The target is an HSR domain-containing protein.

Target sequence: MNVHEEIERLKYQMKLMRTIISKDEFPFYLFLLDHDFTEQQTRALHDVLYILNHRMKGTAAARDEHSISFYNAKVADIKLRNSLFSSPNHPLFSDAPPSYREFAAYASAVVPQDVNPDYLLMALNNQGVYPELCQLLLSQK

Starting antibody Fv, with heavy (H:) and light (L:) chains each numbered sequentially: VH: QVQLVQSGAEVKKPGASVKVSCKAFGYTFTAYYIHWVRQAPGQGLEWVGWIDPGKGETNYAQKFQGRVTMTRDTSISTAYMELSRLRSDDTAVYYCARSETFLIDFDIWGQGTMVTVSS VL: DIQMTQSPSSVSASVGDRVTIACRASESIYNALNWYQQRPGKAPQLLIYAARLLESGVPSRFSGSGSGTDFTLTINSLQPEDFATYYCQQGEKLPATFGGGTKLEIK

Folding the sequences together gives this model.
């Protein structure tokens, strides 16, 4: 079987698996499939969401040495993986509460060009991925 | 409603100073940066600097370093820009504009203040 | 400082026309490109932020595209109120810098 035939078989298998997936349970995963996210794009989106969620918690975030060290290690890892965020004092890593405009700008830089930030937040919220953050950001628009 | 309202036009002689005010309405003044942008007659837009009204921290374009001072009074939600040692090429409309702390995009602008420097 | 080169400097068009304005940055600004409209005697107004995101209340006939160094503002089906000067501005790095402007005039 040649590479072209293998790709066509995989496409059919993916279509079949997509038919099995419940839209009500997995709207975010279906959103990723519908917009052809790469693994790298998905990871970058999760990195943005993780940092914004941490900023939303603010003073409610855990302040022990382990929690601070874990967060700092995550920040360092994100900067290493994505040059967009690698500059010193990048605003993503500030202490300020997150905003919709900020999310929309960062998401637009790392996800496929056809993605609407509003529909992305709705899909995330409907699957329970950072639901408090998604609700906050949607309330600001 | 969200708006920035600036002080009135000024006429100054070379060597003098000018202080322009920018009063914020309808939003939390300390939650957004205030930028100053100028426009000479018939010309484009030039960034002068910003102030963080919460902390009082400032950042000035190199061209204005040493001549500009940006301050604020949080009790009246007002930002100020003072430009000293005025020259004829400082003649411009001076705008204040706000941005979120994360983005340098100016979503609300004041109406502008004309500063004329002539001998 | 990041240089912003905007073209054309002026354009003549009729109501209903499609107009495209280009903006180029001297180094990558990722998607940190904003577009402003300025009517004579008025302050600039934000149209588009982050290269392609419409500011609230801006008509859908305005659209932005591009990333990295090359950006475009497109106005579909020009209306009489669209005759103004348009500026691009990079928001990636201080100092914020503007393009030279594009004056859109009625033909």
């Amino acid at each position: 079987m040649n590479v072209h035939e293998e790709i066509e078989r995989l496409k059919y298998q993916m279509k079949l698996m997509r038919t099995i997936i419940s839209k009500d349970e997995f709207p975010f995963y279906l959103f990723l499939l519908d917009h052809d996210f790469t693994e790298q794009q998905t990871r970058a989106l999760h990195d943005v969401l993780y940092i914004l969620n941490h900023r939303m918690k603010g003073t409610a975030a855990a302040r022990d040495e382990h929690s601070i060290s874990f967060y700092n290690a995550k920040v360092a890892d994100i900067k290493l993986r994505n040059s967009l965020f690698s500059s010193p004092n990048h605003p993503l890593f500030s202490d300020a509460p997150p905003s919709y405009r900020e999310f929309a700008a960062y998401a637009s830089a790392v996800v496929p060009q056809d993605v609407n930030p509003d529909y992305l937040l709705m899909a995330l919220n409907n699957q329970g991925v950072y639901p408090e953050l998604c609700q906050l950001l949607l309330s600001q628009k | 409603q969200v708006q920035l309202v600036q002080s009135g036009a000024e006429v100054k002689k070379p060597g003098a100073s000018v202080k322009v005010s920018c009063k914020a309405f309808g939003y939390t003044f300390t939650a957004y940066y205030i930028h100053w942008v100028r426009q000479a007659p018939g010309q484009g837009l030039e960034w002068v600097g910003w102030i963080d009204p919460g902390k009082g921290e400032t950042n000035y374009a190199q061209k204005f370093q040493g001549r500009v001072t940006m301050t604020r009074d949080t009790s009246i939600s007002t930002a100020y820009m003072e430009l000293s040692r005025l020259r004829s090429d400082d003649t411009a409309v001076y705008y204040c504009a706000r941005s979120e702390t994360f983005l340098i995009d100016f979503d609300i602008w004041g109406q502008g203040t004309m500063v004329t420097v002539s001998s | 400082d990041i240089q912003m080169t905007q073209s054309p400097s002026s354009v003549s068009a009729s109501v209903g026309d499609r107009v495209t304005i280009a903006c180029r940055a001297s180094e990558s600004i990722y998607n940190a490109l904003n577009w402003y409209q300025q009517r004579p005697g008025k302050a600039p107004q934000l149209l588009i932020y982050a290269a392609r995101l419409l500011e609230s209340g801006v008509p859908s006939r305005f659209s932005g595209s591009g990333s990295g160094t090359d950006f475009t503002l497109t106005i579909n089906s020009l209306q009489p109120e669209d005759f103004a000067t348009y500026y691009c501005q990079q928001g990636e790095k201080l100092p914020a810098t503007f393009g030279g402007g594009t004056k859109l005039e009625i033909k």

All structures and binding outcomes here are computed predictions, not measurements.

As a result of H:D105->S and L:Y30->K, predicted affinity decreases. In the starting design, our first parent, H:D105 in CDR-H3 forms a salt bridge with target R101, and L:Y30 in CDR-L1 rests against target L84. The variant has no reliable pose. Either removing a charge partner or putting a charge beside leucine could explain the drop.

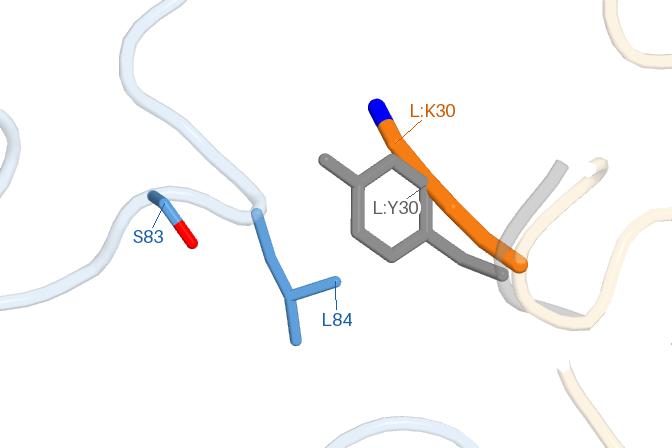
L:Y30->K near target S83 and L84, with the old side chain gray, the new one orange and target residues blue. Only one of the repeated predictions is pictured each time, with dashes for its possible hydrogen bonds; some don't hold up in repeat predictions, and the text doesn't count them.

In simulations of the complex, the variant with H:E100->L and L:Y30->I is predicted to bind far less favorably than the parent. H:E100 in CDR-H3 hydrogen-bonds to target S99 and lies against R101, while L:Y30 meets target L84. The new contacts are uncertain, but leucine may be a poor match for the polar surroundings of H:100.

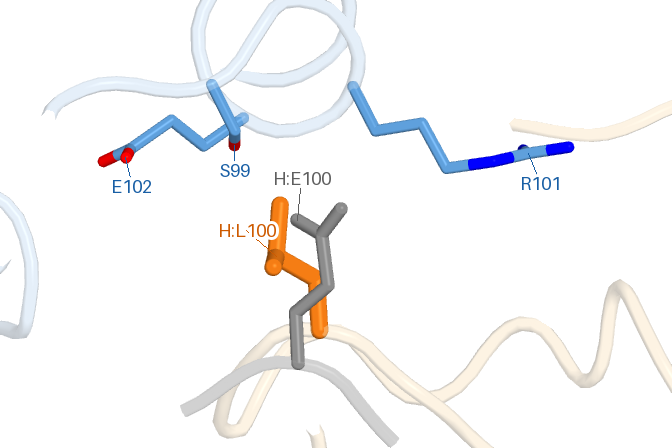
H:E100->L beside target S99, R101 and E102.

With L:Y49->D and L:R52->H, the binder is predicted to hold the target much less tightly. Framework residue L:Y49 lies against target R101, and L:R52 in CDR-L2 hydrogen-bonds to the target backbone at Q113 and V115. Both replacements are shorter and may fail to reach, though no dependable pose is available to check this.

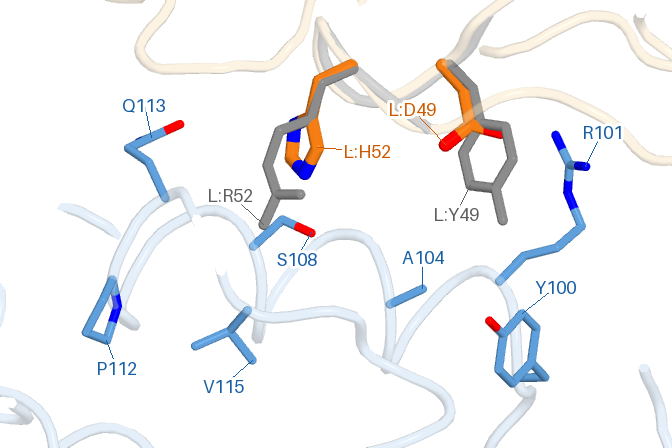
L:Y49->D and L:R52->H laid onto the parent's pose, near target R101, Q113 and V115.

Under H:F102->M and H:D105->G, modelled binding is worse. The ring of H:F102 in CDR-H3 touches target R55, P91, A96 and E102, but the variant cannot be placed with confidence. Glycine, like serine before it, removes the charge that H:D105 offers target R101, a plausible shared cause that neither pair isolates.

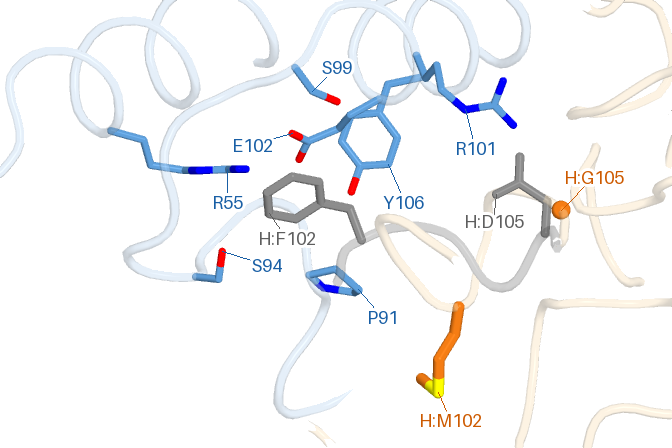
H:F102->M and H:D105->G laid onto the parent's pose, near target R55, P91, R101 and E102.

The variant with L:Y49->R and L:L53->F is expected to bind far less avidly than the parent. Arginine puts a positive charge where tyrosine met target R101, which is also positive. Phenylalanine adds bulk where L:L53 in CDR-L2 fits against target A104 and P117. With the pose unresolved, both repulsion and crowding remain possible.

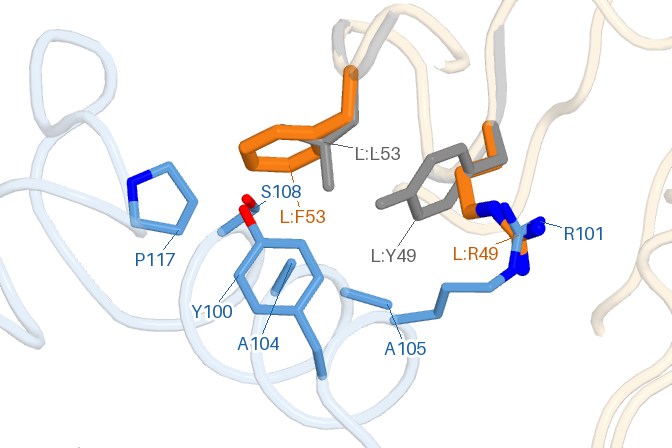
L:Y49->R and L:L53->F laid onto the parent's pose, near target R101, A104 and P117.

After H:E100->S and L:N31->I, predicted affinity roughly holds, and the parent is kept. H:S100 makes no lasting target contact. In CDR-L1, L:I31 loses asparagine's hydrogen bond to the backbone of target A105 but still touches A109. Elsewhere, H:F102 replaces H:L103 against target R101, and L:L53 gains target A105. The lost hydrogen bonds may be dispensable, or these shifts may compensate.

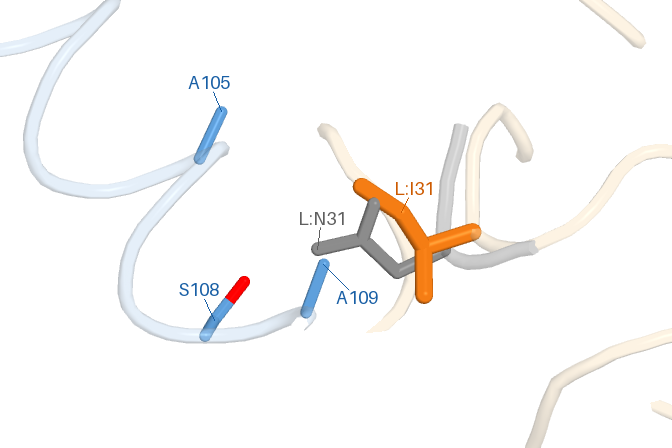
L:N31->I beside target A105, S108 and A109.

In simulations, the variant with L:L53->N and L:E55->Q is computed to bind far less favorably than the parent. Asparagine brings a polar group to the nonpolar surface of target A104 and P117. Glutamine removes the charge with which L:E55, in CDR-L2, forms a salt bridge to target R101. No trustworthy pose emerges, and either mutation could be responsible.

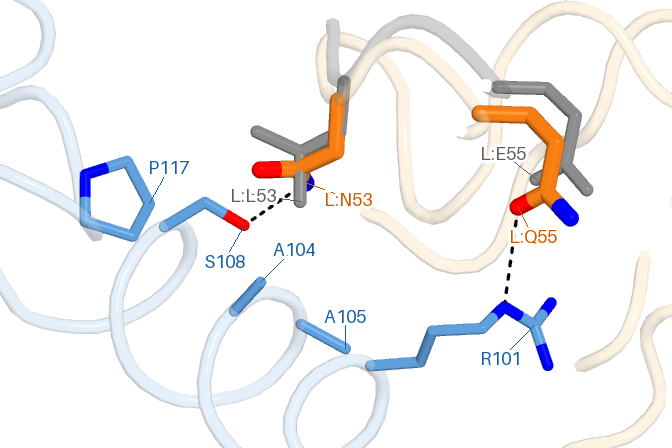
L:L53->N and L:E55->Q near target R101, A104 and P117.

With H:F102->M and L:L53->K, the modelled binder appears to bind much less tightly. Methionine replaces the ring beside target P91, and lysine brings a charge to target A104 and P117. Burying an unpaired charge is generally costly, but the paired mutations and uncertain pose leave that an inference.

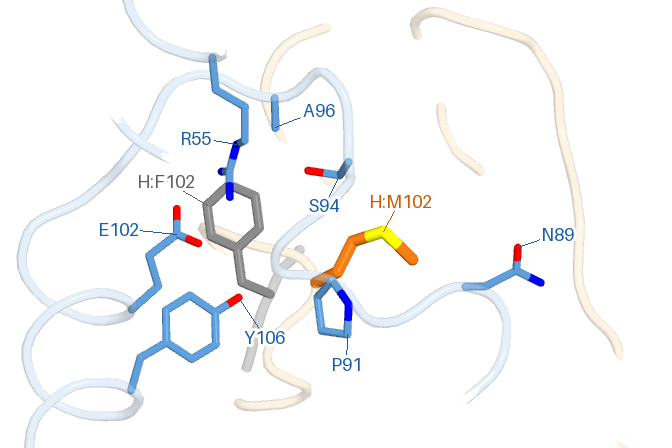
H:F102->M among target R55, P91, A96 and E102.

Under L:E55->Q alone, predicted binding is far worse. Glutamine is nearly the size of glutamate and can still hydrogen-bond, yet the complex no longer has a reliable pose. This clean comparison suggests that the negative charge facing target R101 is what matters.

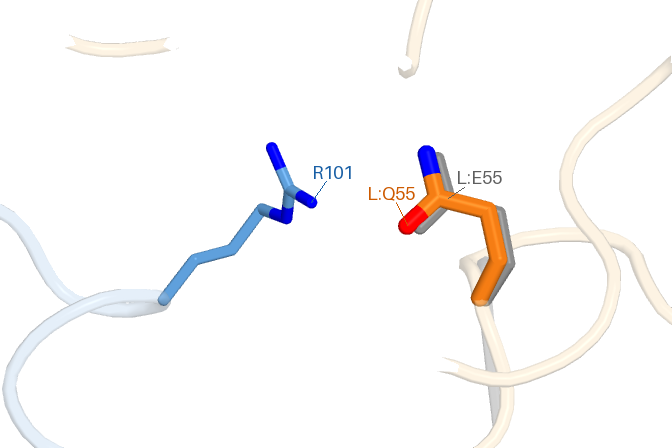
L:E55->Q beside target R101.

The L:Y30->I variant is expected to bind about as well as the parent, which stays unchanged. Isoleucine touches target L84 as tyrosine does, so nonpolar contact seems sufficient here. This also points to H:E100->L as the likely cause of the large drop when the two were paired. Since serine is tolerated at H:100, leucine's hydrophobic bulk probably costs more than the missing glutamate.

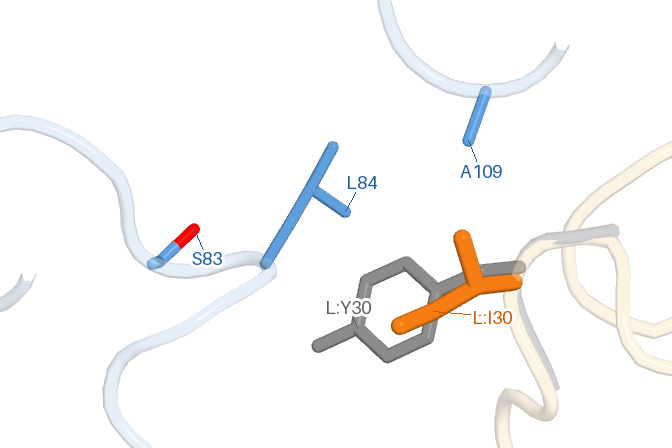
L:Y30->I near target S83, L84 and A109.

As a result of H:E100->D, predicted affinity increases, and this variant becomes the parent. Glutamate hydrogen-bonds to target S99 and only lies against R101, whereas aspartate forms a salt bridge with that arginine. Shortening the side chain by one methylene apparently places the same charge better.

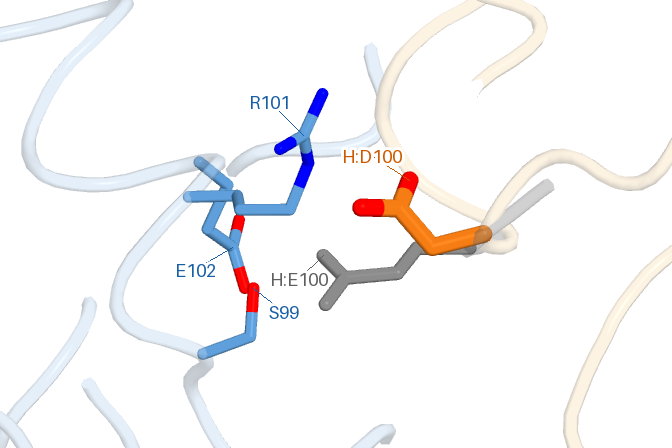
H:E100->D beside target S99, R101 and E102.

In simulations, the variant with H:A31->S and H:F102->T is predicted to bind more favorably than the parent, and both mutations are carried forward. H:31 in CDR-H1 has no persistent target contact before or after. H:T102 keeps target P91 and E102 but gives up A96, while H:D100 trades its salt bridge for a hydrogen bond to target S99. These contacts do not readily explain the gain.

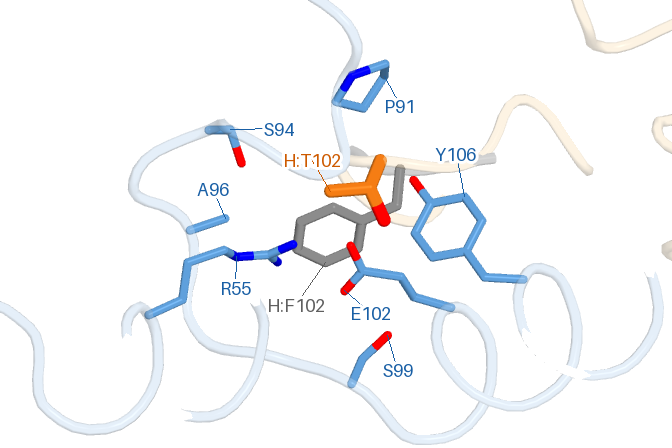
H:F102->T near target P91, A96 and E102.

With H:T101->I and L:R52->K, the binder is predicted to bind much less tightly. In CDR-H3, H:I101 settles against target A96, which threonine only grazes. In this parent, L:R52 lies along target S108 and Q113 and hydrogen-bonds to the backbone of Q113 and V115. Lysine keeps only the Q113 backbone bond, and L:L53 loses target S108. A single amino group probably cannot replace arginine's broad guanidinium, although H:I101 may share the blame.

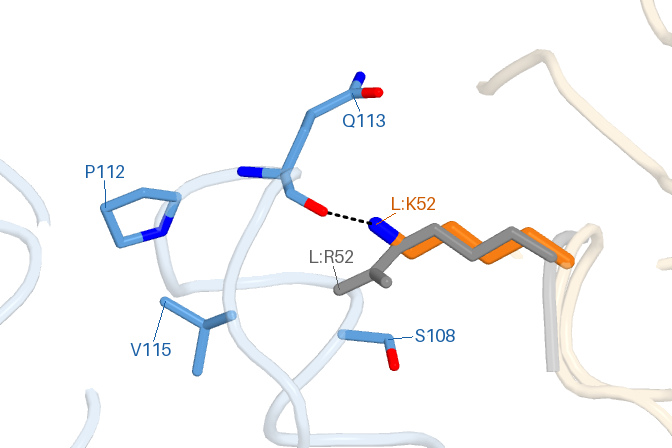
L:R52->K near target S108, Q113 and V115.

Under L:L53->W, computed binding is far worse. Leucine fits among target A104, S108 and P117, whereas the tryptophan variant cannot be positioned reliably. Tryptophan is hydrophobic too, so size or shape is the likely problem, consistent with the earlier pair containing phenylalanine.

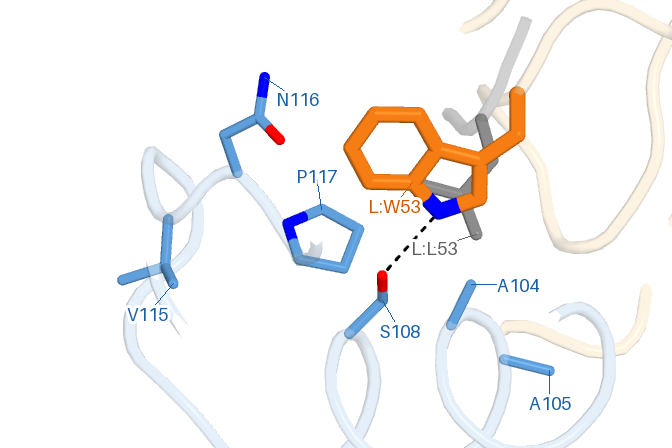
L:L53->W among target A104, S108 and P117.

The variant with L:Y49->R and L:R52->W is expected to bind far less avidly than the parent. Arginine again replaces the tyrosine beside target R101, and tryptophan is unlikely to reproduce the backbone bonds to target Q113 and V115. The pose is uncertain, and the two effects cannot be separated.

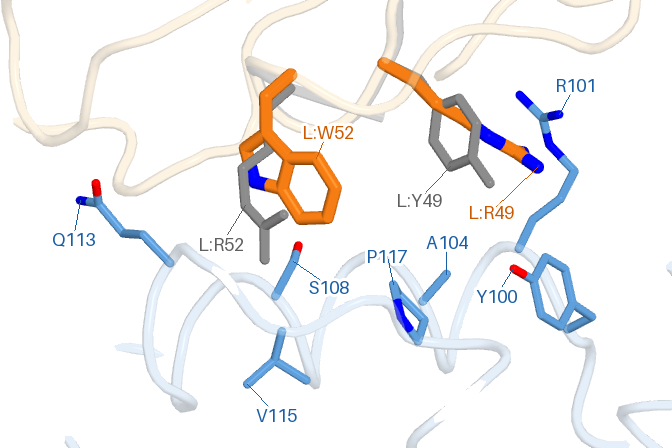
L:Y49->R and L:R52->W laid onto the parent's pose, near target R101, Q113 and V115.

As a result of H:T102->Q and L:Y30->F, predicted affinity increases, and both mutations are kept. H:Q102 touches target P91 and E102, as threonine does. L:F30 still rests on target S83 and L84 but lacks the hydrogen bond that tyrosine makes to the S83 backbone in this parent. No new contact accounts for the gain, and neither mutation can be credited alone.

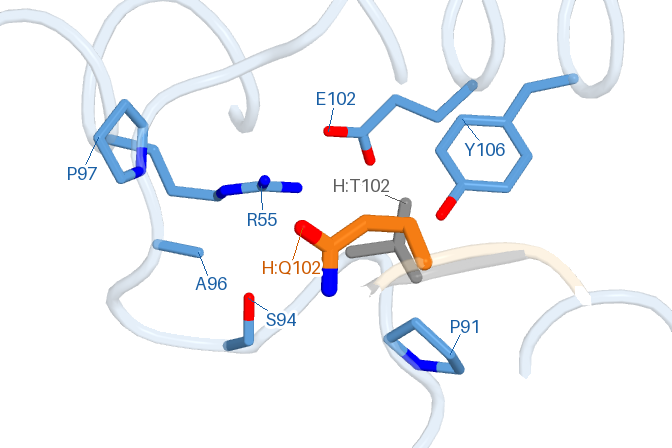
H:T102->Q near target R55, P91 and E102.

This last variant is the best overall. It carries H:A31->S, H:E100->D, H:F102->Q and L:Y30->F and is predicted to bind far better than the start, with moderate confidence in its modelled interface.

Final sequence: VH: QVQLVQSGAEVKKPGASVKVSCKAFGYTFTSYYIHWVRQAPGQGLEWVGWIDPGKGETNYAQKFQGRVTMTRDTSISTAYMELSRLRSDDTAVYYCARSDTQLIDFDIWGQGTMVTVSS VL: DIQMTQSPSSVSASVGDRVTIACRASESIFNALNWYQQRPGKAPQLLIYAARLLESGVPSRFSGSGSGTDFTLTINSLQPEDFATYYCQQGEKLPATFGGGTKLEIK

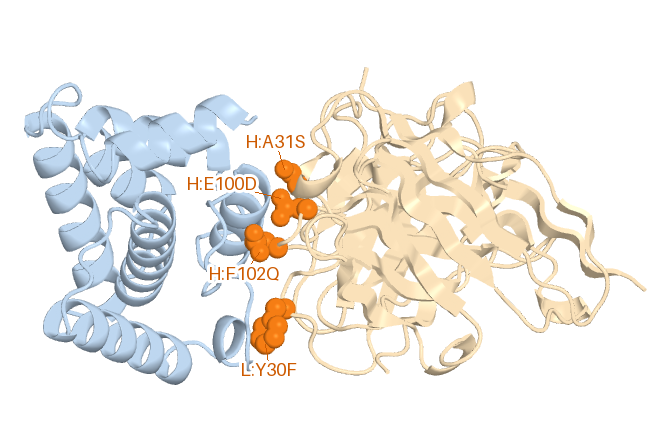
The whole final complex, with the target pale blue, the binder pale orange and side chains that differ from the start as orange spheres.

The predictions favor a binder that surrounds target R101, with salt bridges from L:E55 and H:D105 and close packing from L:Y49 and H:L103. Among these, the evidence is clearest for L:E55. They also favor leucine at L:53, against target A104, S108 and P117, and arginine at L:52 to reach the target backbone at Q113 and V115.

Other positions allow more choice. Aspartate is preferred at H:100, near target S99 and R101. H:102 needs no ring, since threonine and glutamine both meet target P91 and E102. L:30 accepts an aromatic or branched nonpolar side chain against target L84, and L:31 appears to tolerate isoleucine beside target A109.

The predictions argue against neutralizing L:E55 or putting a bulky ring at L:53. On the less direct evidence of paired mutations, they also disfavor leucine at H:100, losing the acid at H:105, a charge at L:49, replacing L:R52, and polar or charged side chains at L:53.